The starting design is a 123-residue nanobody that sits against a bacterial flavin reductase like domain-containing protein, touching it with all three CDR loops.

Target sequence: MLSETGTQFFGYYPGTVALVTAEHAGVRNVMAAGWHTALSAQPPMYGVLIGRERATHGLVAGSGTFGINFLPASHAKPIQGTGVLSLHDLPQKDKLTRLGLQTLPDAPLALADAYLYYRCRVIQTVPTGDHDLFVGEVLEVRHDPTFYDDRRLFTGEAAVYLGRSSYVKTTQGREIYLPESFD

Starting nanobody: EVQLLESGGGEVQPGGSLRLSCAASGFTFSDFAVSWYRQAPGKQREWVSTIYFTGFTVYAESVKGRFTISRDNAKNTLYLQMSSLRAEDTAVYYCAKAKDNGDEIFGPSDFYWGQGTLVTVKP

Computed backbone of the complex, before any changes:
């Protein structure tokens, strides 16, 4: 039964976490973003919300480019680490190395352990309270085919964020509902 | 302990200029994004500008072209150069640094705030 709740209740988790990668002025970073979404199929667009105080905000705004990376549930610890470790507190200013994350040689925003990667060009920035929505045109997609079946449906274990540093993983088998399921 | 101490506020005529300073201590200043916020009487605190550790700057639309944020990392000091001041710029100005919030990586950040410095643009 629904009950009245204050406006500061962030119960819309559970949800997936995207890892935002960016590079600007010789500096690279990665951060966890729980606030992300597909925005358009044609043309393909993807969006991410980043607080203005975050180091990665400056890298995305300055470069006009960001990567969106999805990692499997086995990487929940480094996923959380990208959201809680500050780039500024690291000795070499390299959060990726600190968390054991590597990029691809031919795609410096693509995390090697990602099962899905989008490279996005910022085409619009929309202020939304204490965050900005970066609207990205998807220029490149890479996926790990071992995580998808022949119908391009995900078959791995996804990390599902619950809030407050807490995760579960998807472990249940697929359920498919066809029109006759509603007879 | 993180401390942020604003100064440079005062009274100014419309169209005038003023430079605010924020002395920072208790953290490695050069490594962090730092920001200016303001709060007019009876209104909520609003974001004005941020300078990132790379030197990249962003501004609220209402101040773009009139305000310039800068930093001096050798002096651990954040600046806001304000020009073409208007009555609506009257506010208490705060410098701010985000706290590390390890429990809520996707929600609103919490901040360290200075005590603020009052800027009054006379009618």
């Amino acid at each position: 039964m629904l009950s009245e709740t204050g406006t500061q209740f962030f119960g819309y988790y559970p949800g997936t976490v995207a890892l935002v990668t960016a590079e600007h002025a010789g500096v690279r970073n990665v951060m966890a973003a729980g606030w992300h979404t597909a925005l358009s199929a044609q043309p393909p667009m993807y969006g991410v919300l980043i607080g203005r105080e975050r180091a990665t905000h400056g890298l995305v705004a300055g470069s006009g480019t960001f990567g969106i990376n999805f990692l499997p549930a086995s990487h929940a610890k480094p996923i959380q680490g990208t959201g809680v470790l500050s780039l500024h507190d690291l000795p070499q200013k390299d959060k990726l190395t600190r968390l054991g994350l590597q990029t691809l040689p031919d795609a410096p925003l693509a995390l090697a352990d990602a099962y899905l990667y989008y490279r996005c060009r910022v085409i619009q920035t929309v202020p939304t309270g204490d965050h900005d929505l970066f609207v990205g045109e998807v220029l490149e997609v890479r996926h790990d085919p071992t995580f998808y079946d022949d119908r391009r449906l995900f078959t791995g274990e996804a990390a599902v964020y619950l809030g407050r540093s807490s995760y579960v993983k998807t472990t249940q088998g697929r359920e498919i509902y066809l029109p006759e399921s509603f007879d | 302990e993180v401390q942020l101490l604003e100064s440079g506020g005062g009274e100014v005529q419309p169209g005038g200029s003023l430079r605010l300073s924020c002395a920072a201590s208790g953290f490695t200043f050069s490594d962090f994004a730092v920001s200016w916020y303001r709060q007019a009487p009876g209104k909520q605190r609003e974001w004005v500008s941020t300078i990132y550790f790379t030197g990249f700057t962003v501004y609220a639309e209402s101040v773009k072209g009139r305000f310039t944020i800068s930093r001096d990392n050798a002096k651990n000091t954040l600046y806001l150069q304000m020009s073409s001041l208007r009555a609506e710029d009257t506010a208490v100005y705060y410098c701010a640094k985000a706290k590390d919030n390890g429990d809520e990586i996707f929600g609103p950040s919490d901040f360290y705030w200075g005590q603020g410095t009052l800027v009054t643009v006379k009618p």

Residues are numbered sequentially along each chain, not by an antibody scheme. CDR1 lies against target His88 and Lys93, CDR2 covers the helix around target His57, and CDR3 reaches from target Glu53 to Tyr161. Nothing here has been measured: structures and effects on binding are all computed.

Each step makes one edit to the template, the best design so far. An edit is carried forward only where stated.

Q: How does Phe56Gln rate as a modification to the binder?

A: Very harmful, the prediction says. In CDR2, Phe56 rests on target Ala61 and Gly62; with glutamine, no reliable bound arrangement emerges. A polar amide probably suits this small nonpolar patch poorly.

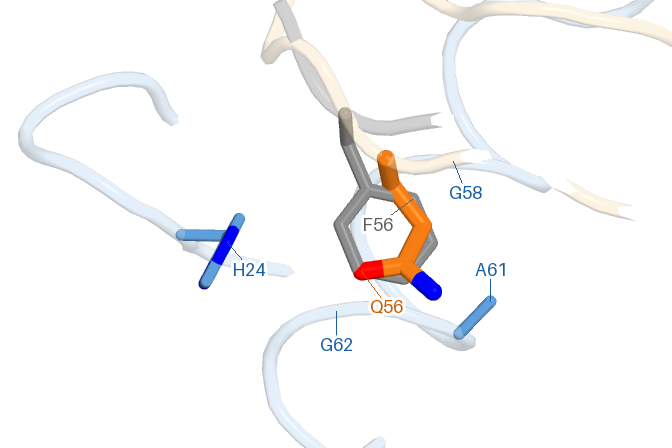
Phe56Gln near target Ala61 and Gly62, with the old side chain gray, the new one orange and target residues blue. Only one of the repeated predictions is pictured each time, with dashes for its possible hydrogen bonds; the text goes by what most predictions agree on, which may be fewer bonds.

Q: Gain, loss or no change from Ile105Tyr?

A: Essentially no change in predicted binding. This CDR3 residue trades packing against target Gln80 and Tyr161 for contact with target Gly83 and a backbone hydrogen bond to Arg54. The exchange seems to balance out.

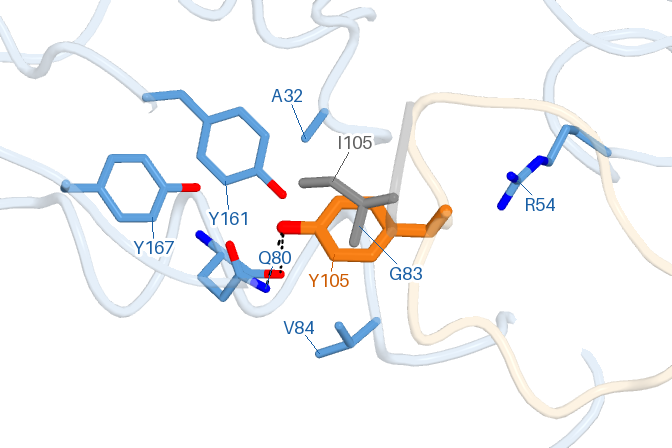
Ile105Tyr among target Arg54, Gln80, Gly83 and Tyr161.

Q: A colleague thinks the Phe56Val variant binds more poorly than the template. Do the predictions agree?

A: No, it is predicted to bind more strongly, and Val56 enters the template. Valine gives up target Ala61 but keeps Gly62, while the backbone of binder Asp103 gains hydrogen bonds to target Gln80 and Ser165. A compact hydrophobic group here may let CDR3 settle better.

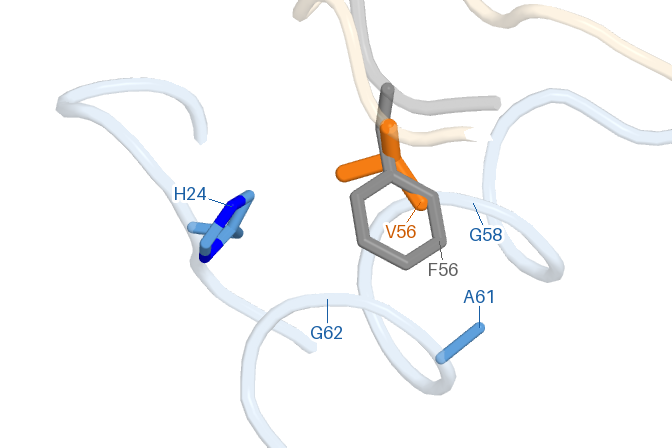
Phe56Val beside target Gly58, Ala61 and Gly62.

Q: Could you tell me whether Tyr52Val improves affinity?

A: No, predicted affinity drops steeply. Tyr52 in CDR2 lies against target His57 and Gly58, hydrogen bonding to His57 and the backbone of target Arg52. The valine variant cannot be placed with confidence, plausibly because it lacks both ring and hydroxyl.

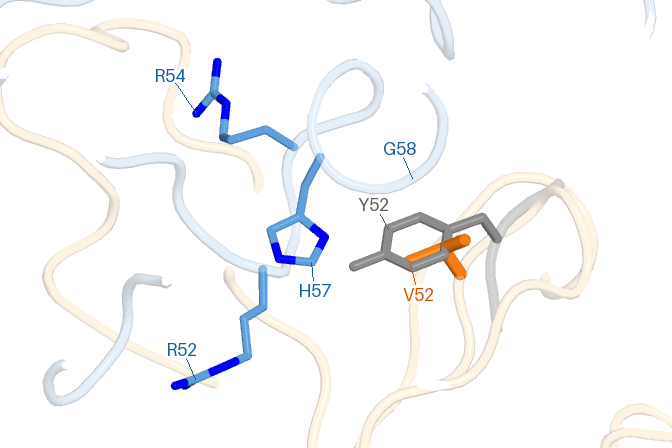
Tyr52Val near target Arg52, His57 and Gly58.

Q: How would you rate Ala33Thr for its effect on binding?

A: Neutral, by the computed result. Binder Ala33 in CDR1 only grazes target Glu53. Threonine packs against target His88 and hydrogen bonds to it, but binder Asp103 loses its bond to target Gln80, perhaps cancelling the benefit.

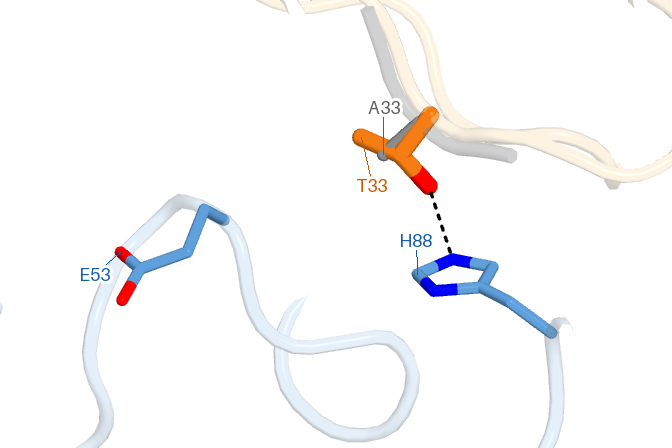
Ala33Thr with target Glu53 and His88.

Q: Does Val58Tyr bring a gain, a loss or no change?

A: A large predicted loss. Binder Val58 in CDR2 just brushes target Ala61, and tyrosine leaves the complex without a dependable pose. So light a contact explains little, though there may be no room for a ring.

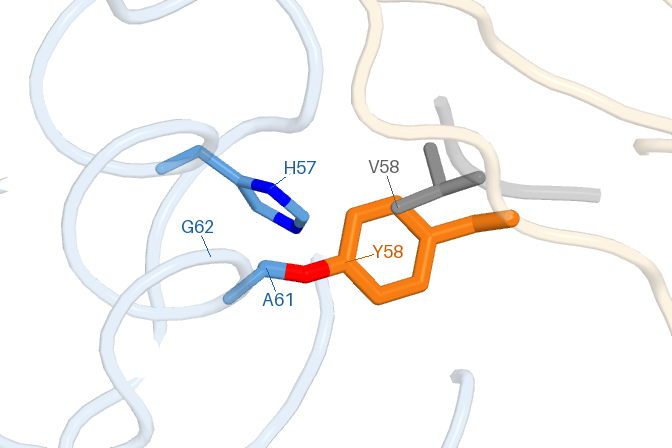
Val58Tyr near target His57, Ala61 and Gly62.

Q: Is it true, as my colleague thinks, that Ala33Gly weakens binding?

A: No, modelled binding is comparable. The faint touch on target Glu53 disappears, as does the bond from binder Asp103 to target Gln80. The alanine methyl apparently contributes little.

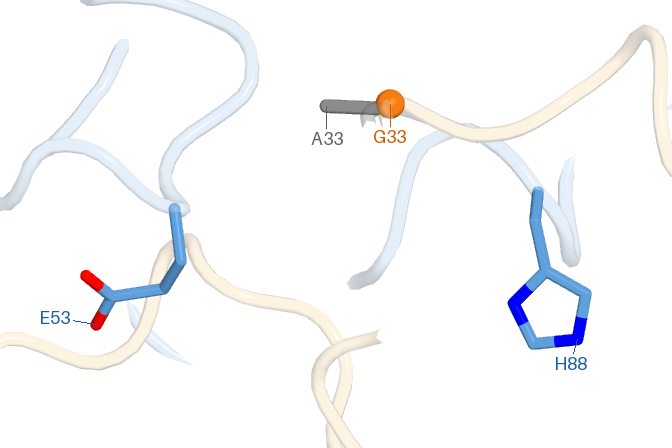
Ala33Gly with target Glu53 and His88.

Q: I'd be obliged to know: does Tyr52Trp improve affinity?

A: No, computed affinity falls sharply. Where tyrosine fits against target Arg52, His57 and Gly58, tryptophan yields no trustworthy complex. Being aromatic seems insufficient, since the larger ring has a different shape and no hydroxyl.

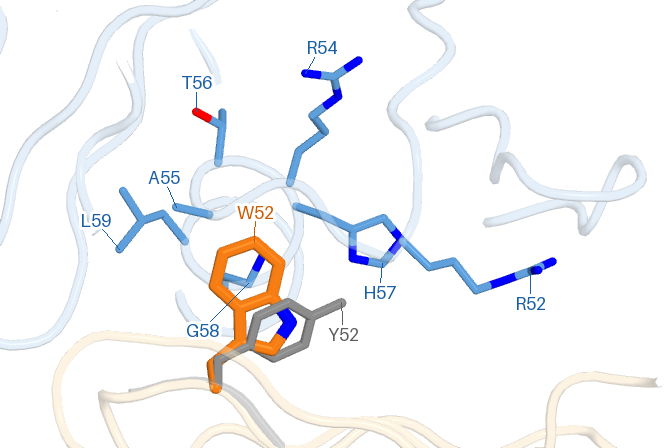
Tyr52Trp laid onto the earlier design's pose, near target Arg52, His57 and Gly58.

Q: How does Phe106Tyr rate as an edit?

A: Most likely neutral for predicted binding. Phe106 in CDR3 nestles among target Tyr13, Val17, Ala33, Gly34 and Tyr161. Tyrosine lets go of target Val17 and Ala33, and binder Asp103 loses its bonds to target Gln80 and Ser165. The contacts do not explain why this costs so little.

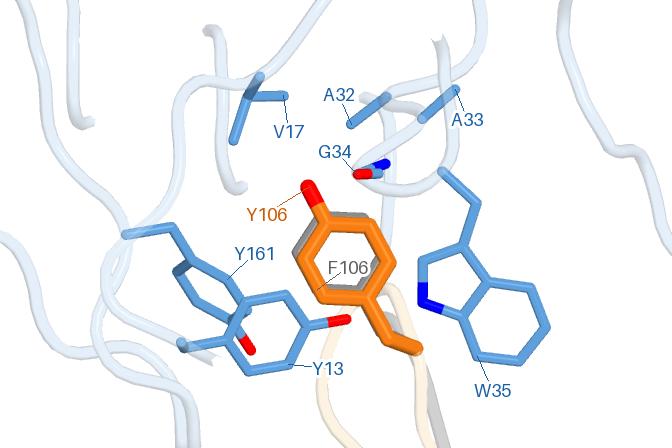
Phe106Tyr among target Tyr13, Val17, Gly34 and Tyr161.

Q: Gain, loss or no change from Phe111Lys?

A: A loss in predicted binding. Phe111 in CDR3 leans on target Glu53, whereas lysine makes no lasting contact despite its opposite charge. Binder Asp103 swaps its bonds to target Gln80 and Ser165 for a backbone bond to Gly83, and binder Pro108 leaves target Phe10. The ring's packing may help position the loop.

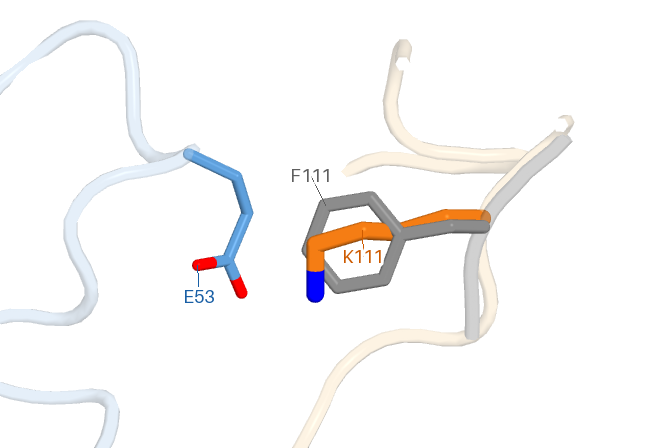
Phe111Lys beside target Glu53.

Q: My colleague expects Gly102Gln to bind more poorly than the template. What is your opinion?

A: Predicted binding is comparable. Either residue at this CDR3 position merely skims target Val84, so the added side chain seems to find little to do. Binder Asp103 loses its bond to target Gln80 without evident cost.

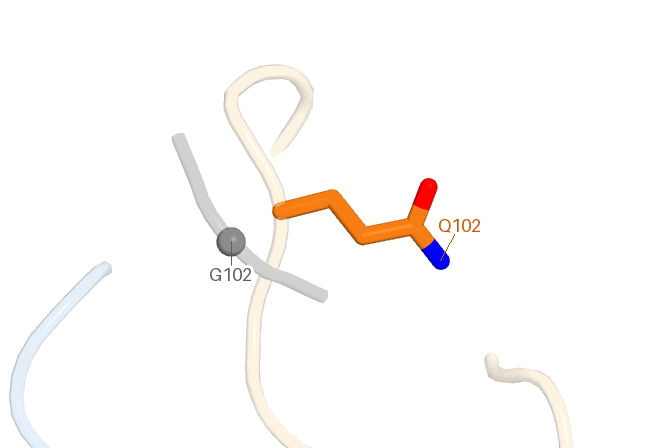
Gly102Gln, with no target residue close enough to be drawn.

Q: Would you kindly say whether Phe32Tyr improves affinity?

A: Yes, predicted affinity improves greatly, and Tyr32 joins the template. The CDR1 ring still rests on target His88 and now also packs against target Asp89 and hydrogen bonds to it. A hydroxyl is a good donor for a carboxylate, which probably underlies the gain. Elsewhere, the backbone of binder Ala33 bonds to target His88, binder Asp103 exchanges target Gln80 for a salt bridge with Arg164, and binder Ile105 slips off target Tyr161.

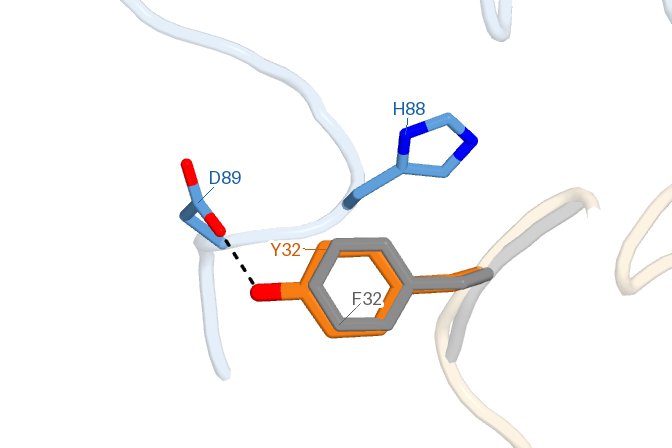
Phe32Tyr with target His88 and Asp89.

Q: How would you rate Phe106Gly as a modification?

A: Beneficial, the prediction says, so Gly106 is carried forward. The ring's broad packing around target Tyr13, Val17 and Tyr161 gives way to a backbone hydrogen bond to target His131. Binder Ile105 shifts from target Val84 to Val17 and bonds through its backbone to Tyr161. Binder Asp103 regains target Gln80 but loses its salt bridge, and binder Pro108 leaves target Phe10. Glycine's flexibility may let CDR3 reseat itself.

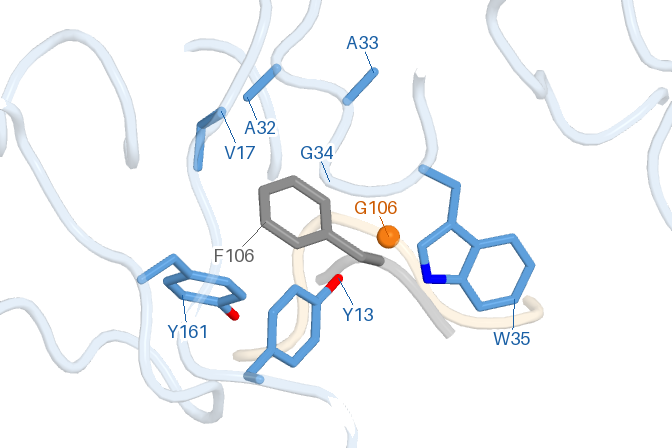
Phe106Gly among target Tyr13, Val17, Gly34 and Tyr161.

Q: Is Gly107Leu a gain, a loss or no change?

A: No real change is predicted. The CDR3 backbone keeps its hydrogen bond to target Arg54, leucine reaches target Phe10, and binder Pro108 meets target Asp130. Why the extra packing earns nothing is unclear.

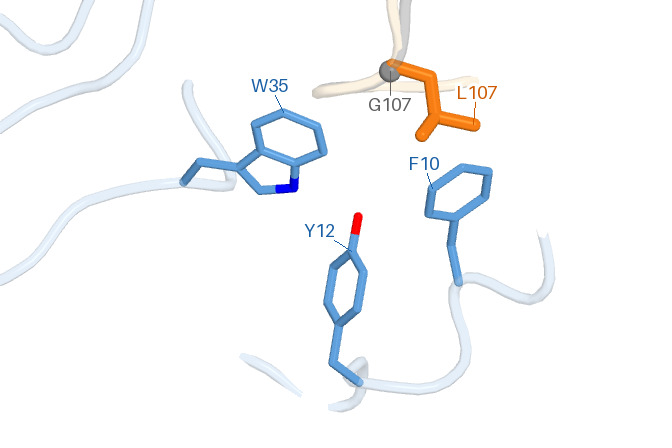
Gly107Leu near target Phe10, Tyr12 and Trp35.

Q: Does Val56Ala bind more poorly than the template, as my colleague thinks?

A: Yes, far more poorly in the prediction. Valine sits on target Gly62, while alanine hardly reaches target Gly58. Binder Pro108 regains target Phe10, but CDR3 loses backbone bonds to target Arg54, Gln80 and His131. Alanine is probably too small to keep the binder seated in the same way.

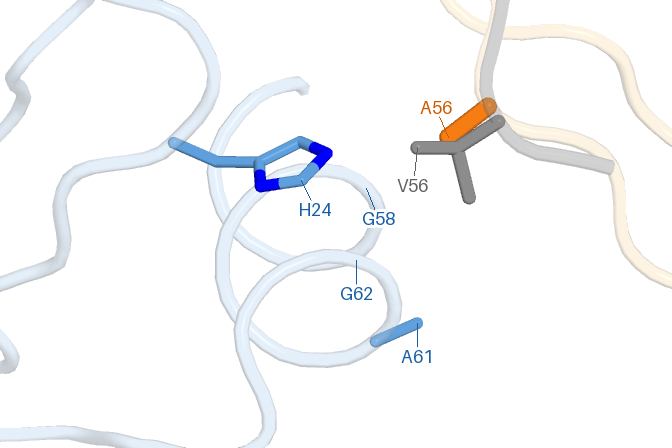
Val56Ala beside target Gly58, Ala61 and Gly62.

Q: Could you tell me whether Tyr52Ser raises affinity?

A: No, expected affinity drops heavily. Serine retains only a faint touch on target Gly58, losing the bonds to target Arg52 and His57. Nearby, binder Asp31 shifts its packing from target Lys93 to His88, and binder Ala33 loses its bond to that histidine. A hydroxyl apparently needs tyrosine's ring to carry it into place.

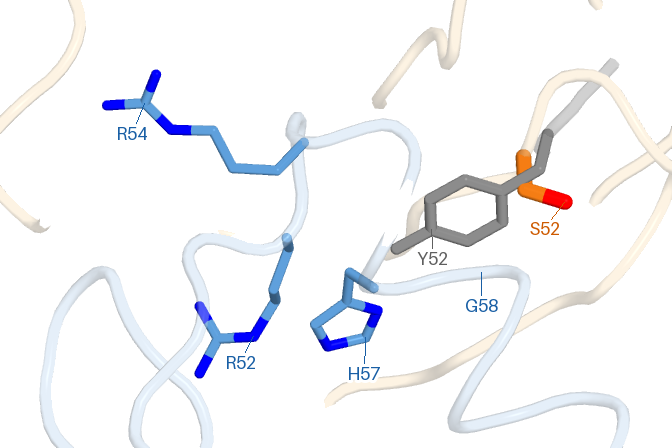
Tyr52Ser near target Arg52, His57 and Gly58.

Q: How does Ser109Pro rate for binding?

A: Neutral, as modelled. Proline forfeits this CDR3 serine's hydrogen bonds to target Glu53 but still packs there and adds target Asp130. Binder Pro108 gains target Phe10, while the neighbouring glycines lose their bonds to target His131 and Arg54. New packing may offset the lost bonds.

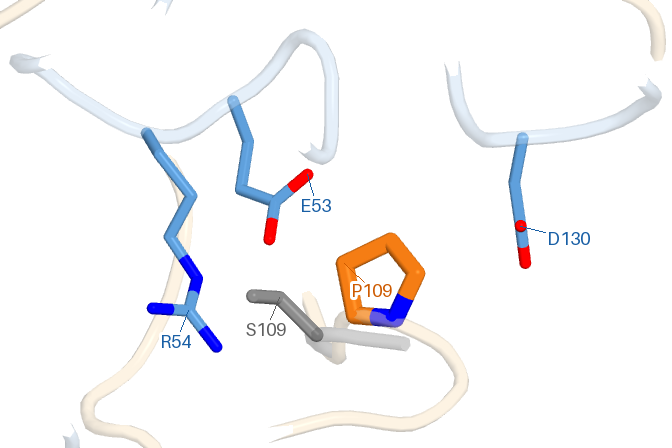
Ser109Pro with target Glu53, Arg54 and Asp130.

Q: Gain, loss or no change from Glu104Ala?

A: A predicted loss. Glu104 in CDR3 lies against target Tyr161, hydrogen bonding to it and to the backbone of target Arg164; alanine touches only target Gly83. Binder Asp103 parts from target Gln80, Arg164 and Ser165. Its new bond to target Tyr161, and another from binder Ser109 to target Arg54, seem not to compensate.

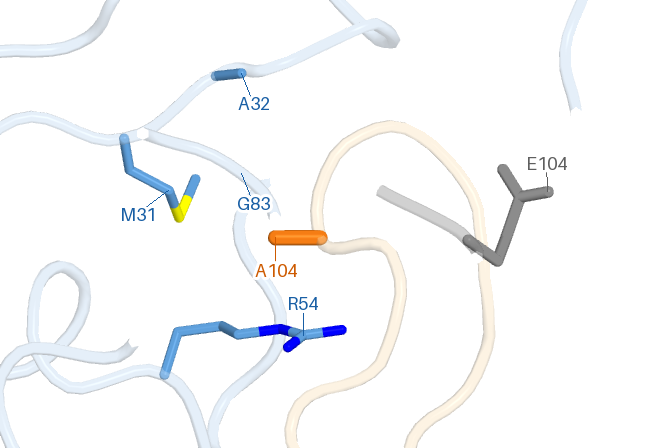
Glu104Ala, with the old binder laid onto the new pose, near target Ala32, Arg54 and Gly83.

The best design overall combines Phe32Tyr, Phe56Val and Phe106Gly. It is predicted to bind far better than the start, with a confidently modelled interface.

Final nanobody: EVQLLESGGGEVQPGGSLRLSCAASGFTFSDYAVSWYRQAPGKQREWVSTIYFTGVTVYAESVKGRFTISRDNAKNTLYLQMSSLRAEDTAVYYCAKAKDNGDEIGGPSDFYWGQGTLVTVKP

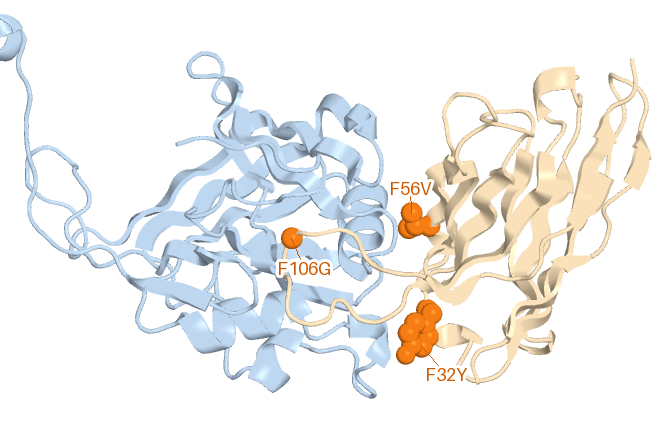
The whole final complex, with the target pale blue, the binder pale orange and side chains that differ from the start as orange spheres.

Against this target, the predictions favor tyrosines at binder positions 32 and 52, each combining ring packing with hydrogen bonding: the first at target His88 and Asp89, the second at target Arg52, His57 and Gly58. Binder position 56 does best with a compact hydrophobic side chain over target Gly62, where valine outranks both phenylalanine and alanine.

In CDR3, they favor glutamate at 104 for target Tyr161 and Arg164, glycine at 106 with its backbone bonded to target His131, and phenylalanine at 111 against target Glu53. Binder positions 33, 102, 105, 107 and 109 tolerate the edits tried without clear benefit, so an added contact alone promises little. The choices to avoid, as predicted, are valine, tryptophan or serine at 52, glutamine or alanine at 56, tyrosine at 58, alanine at 104 and lysine at 111.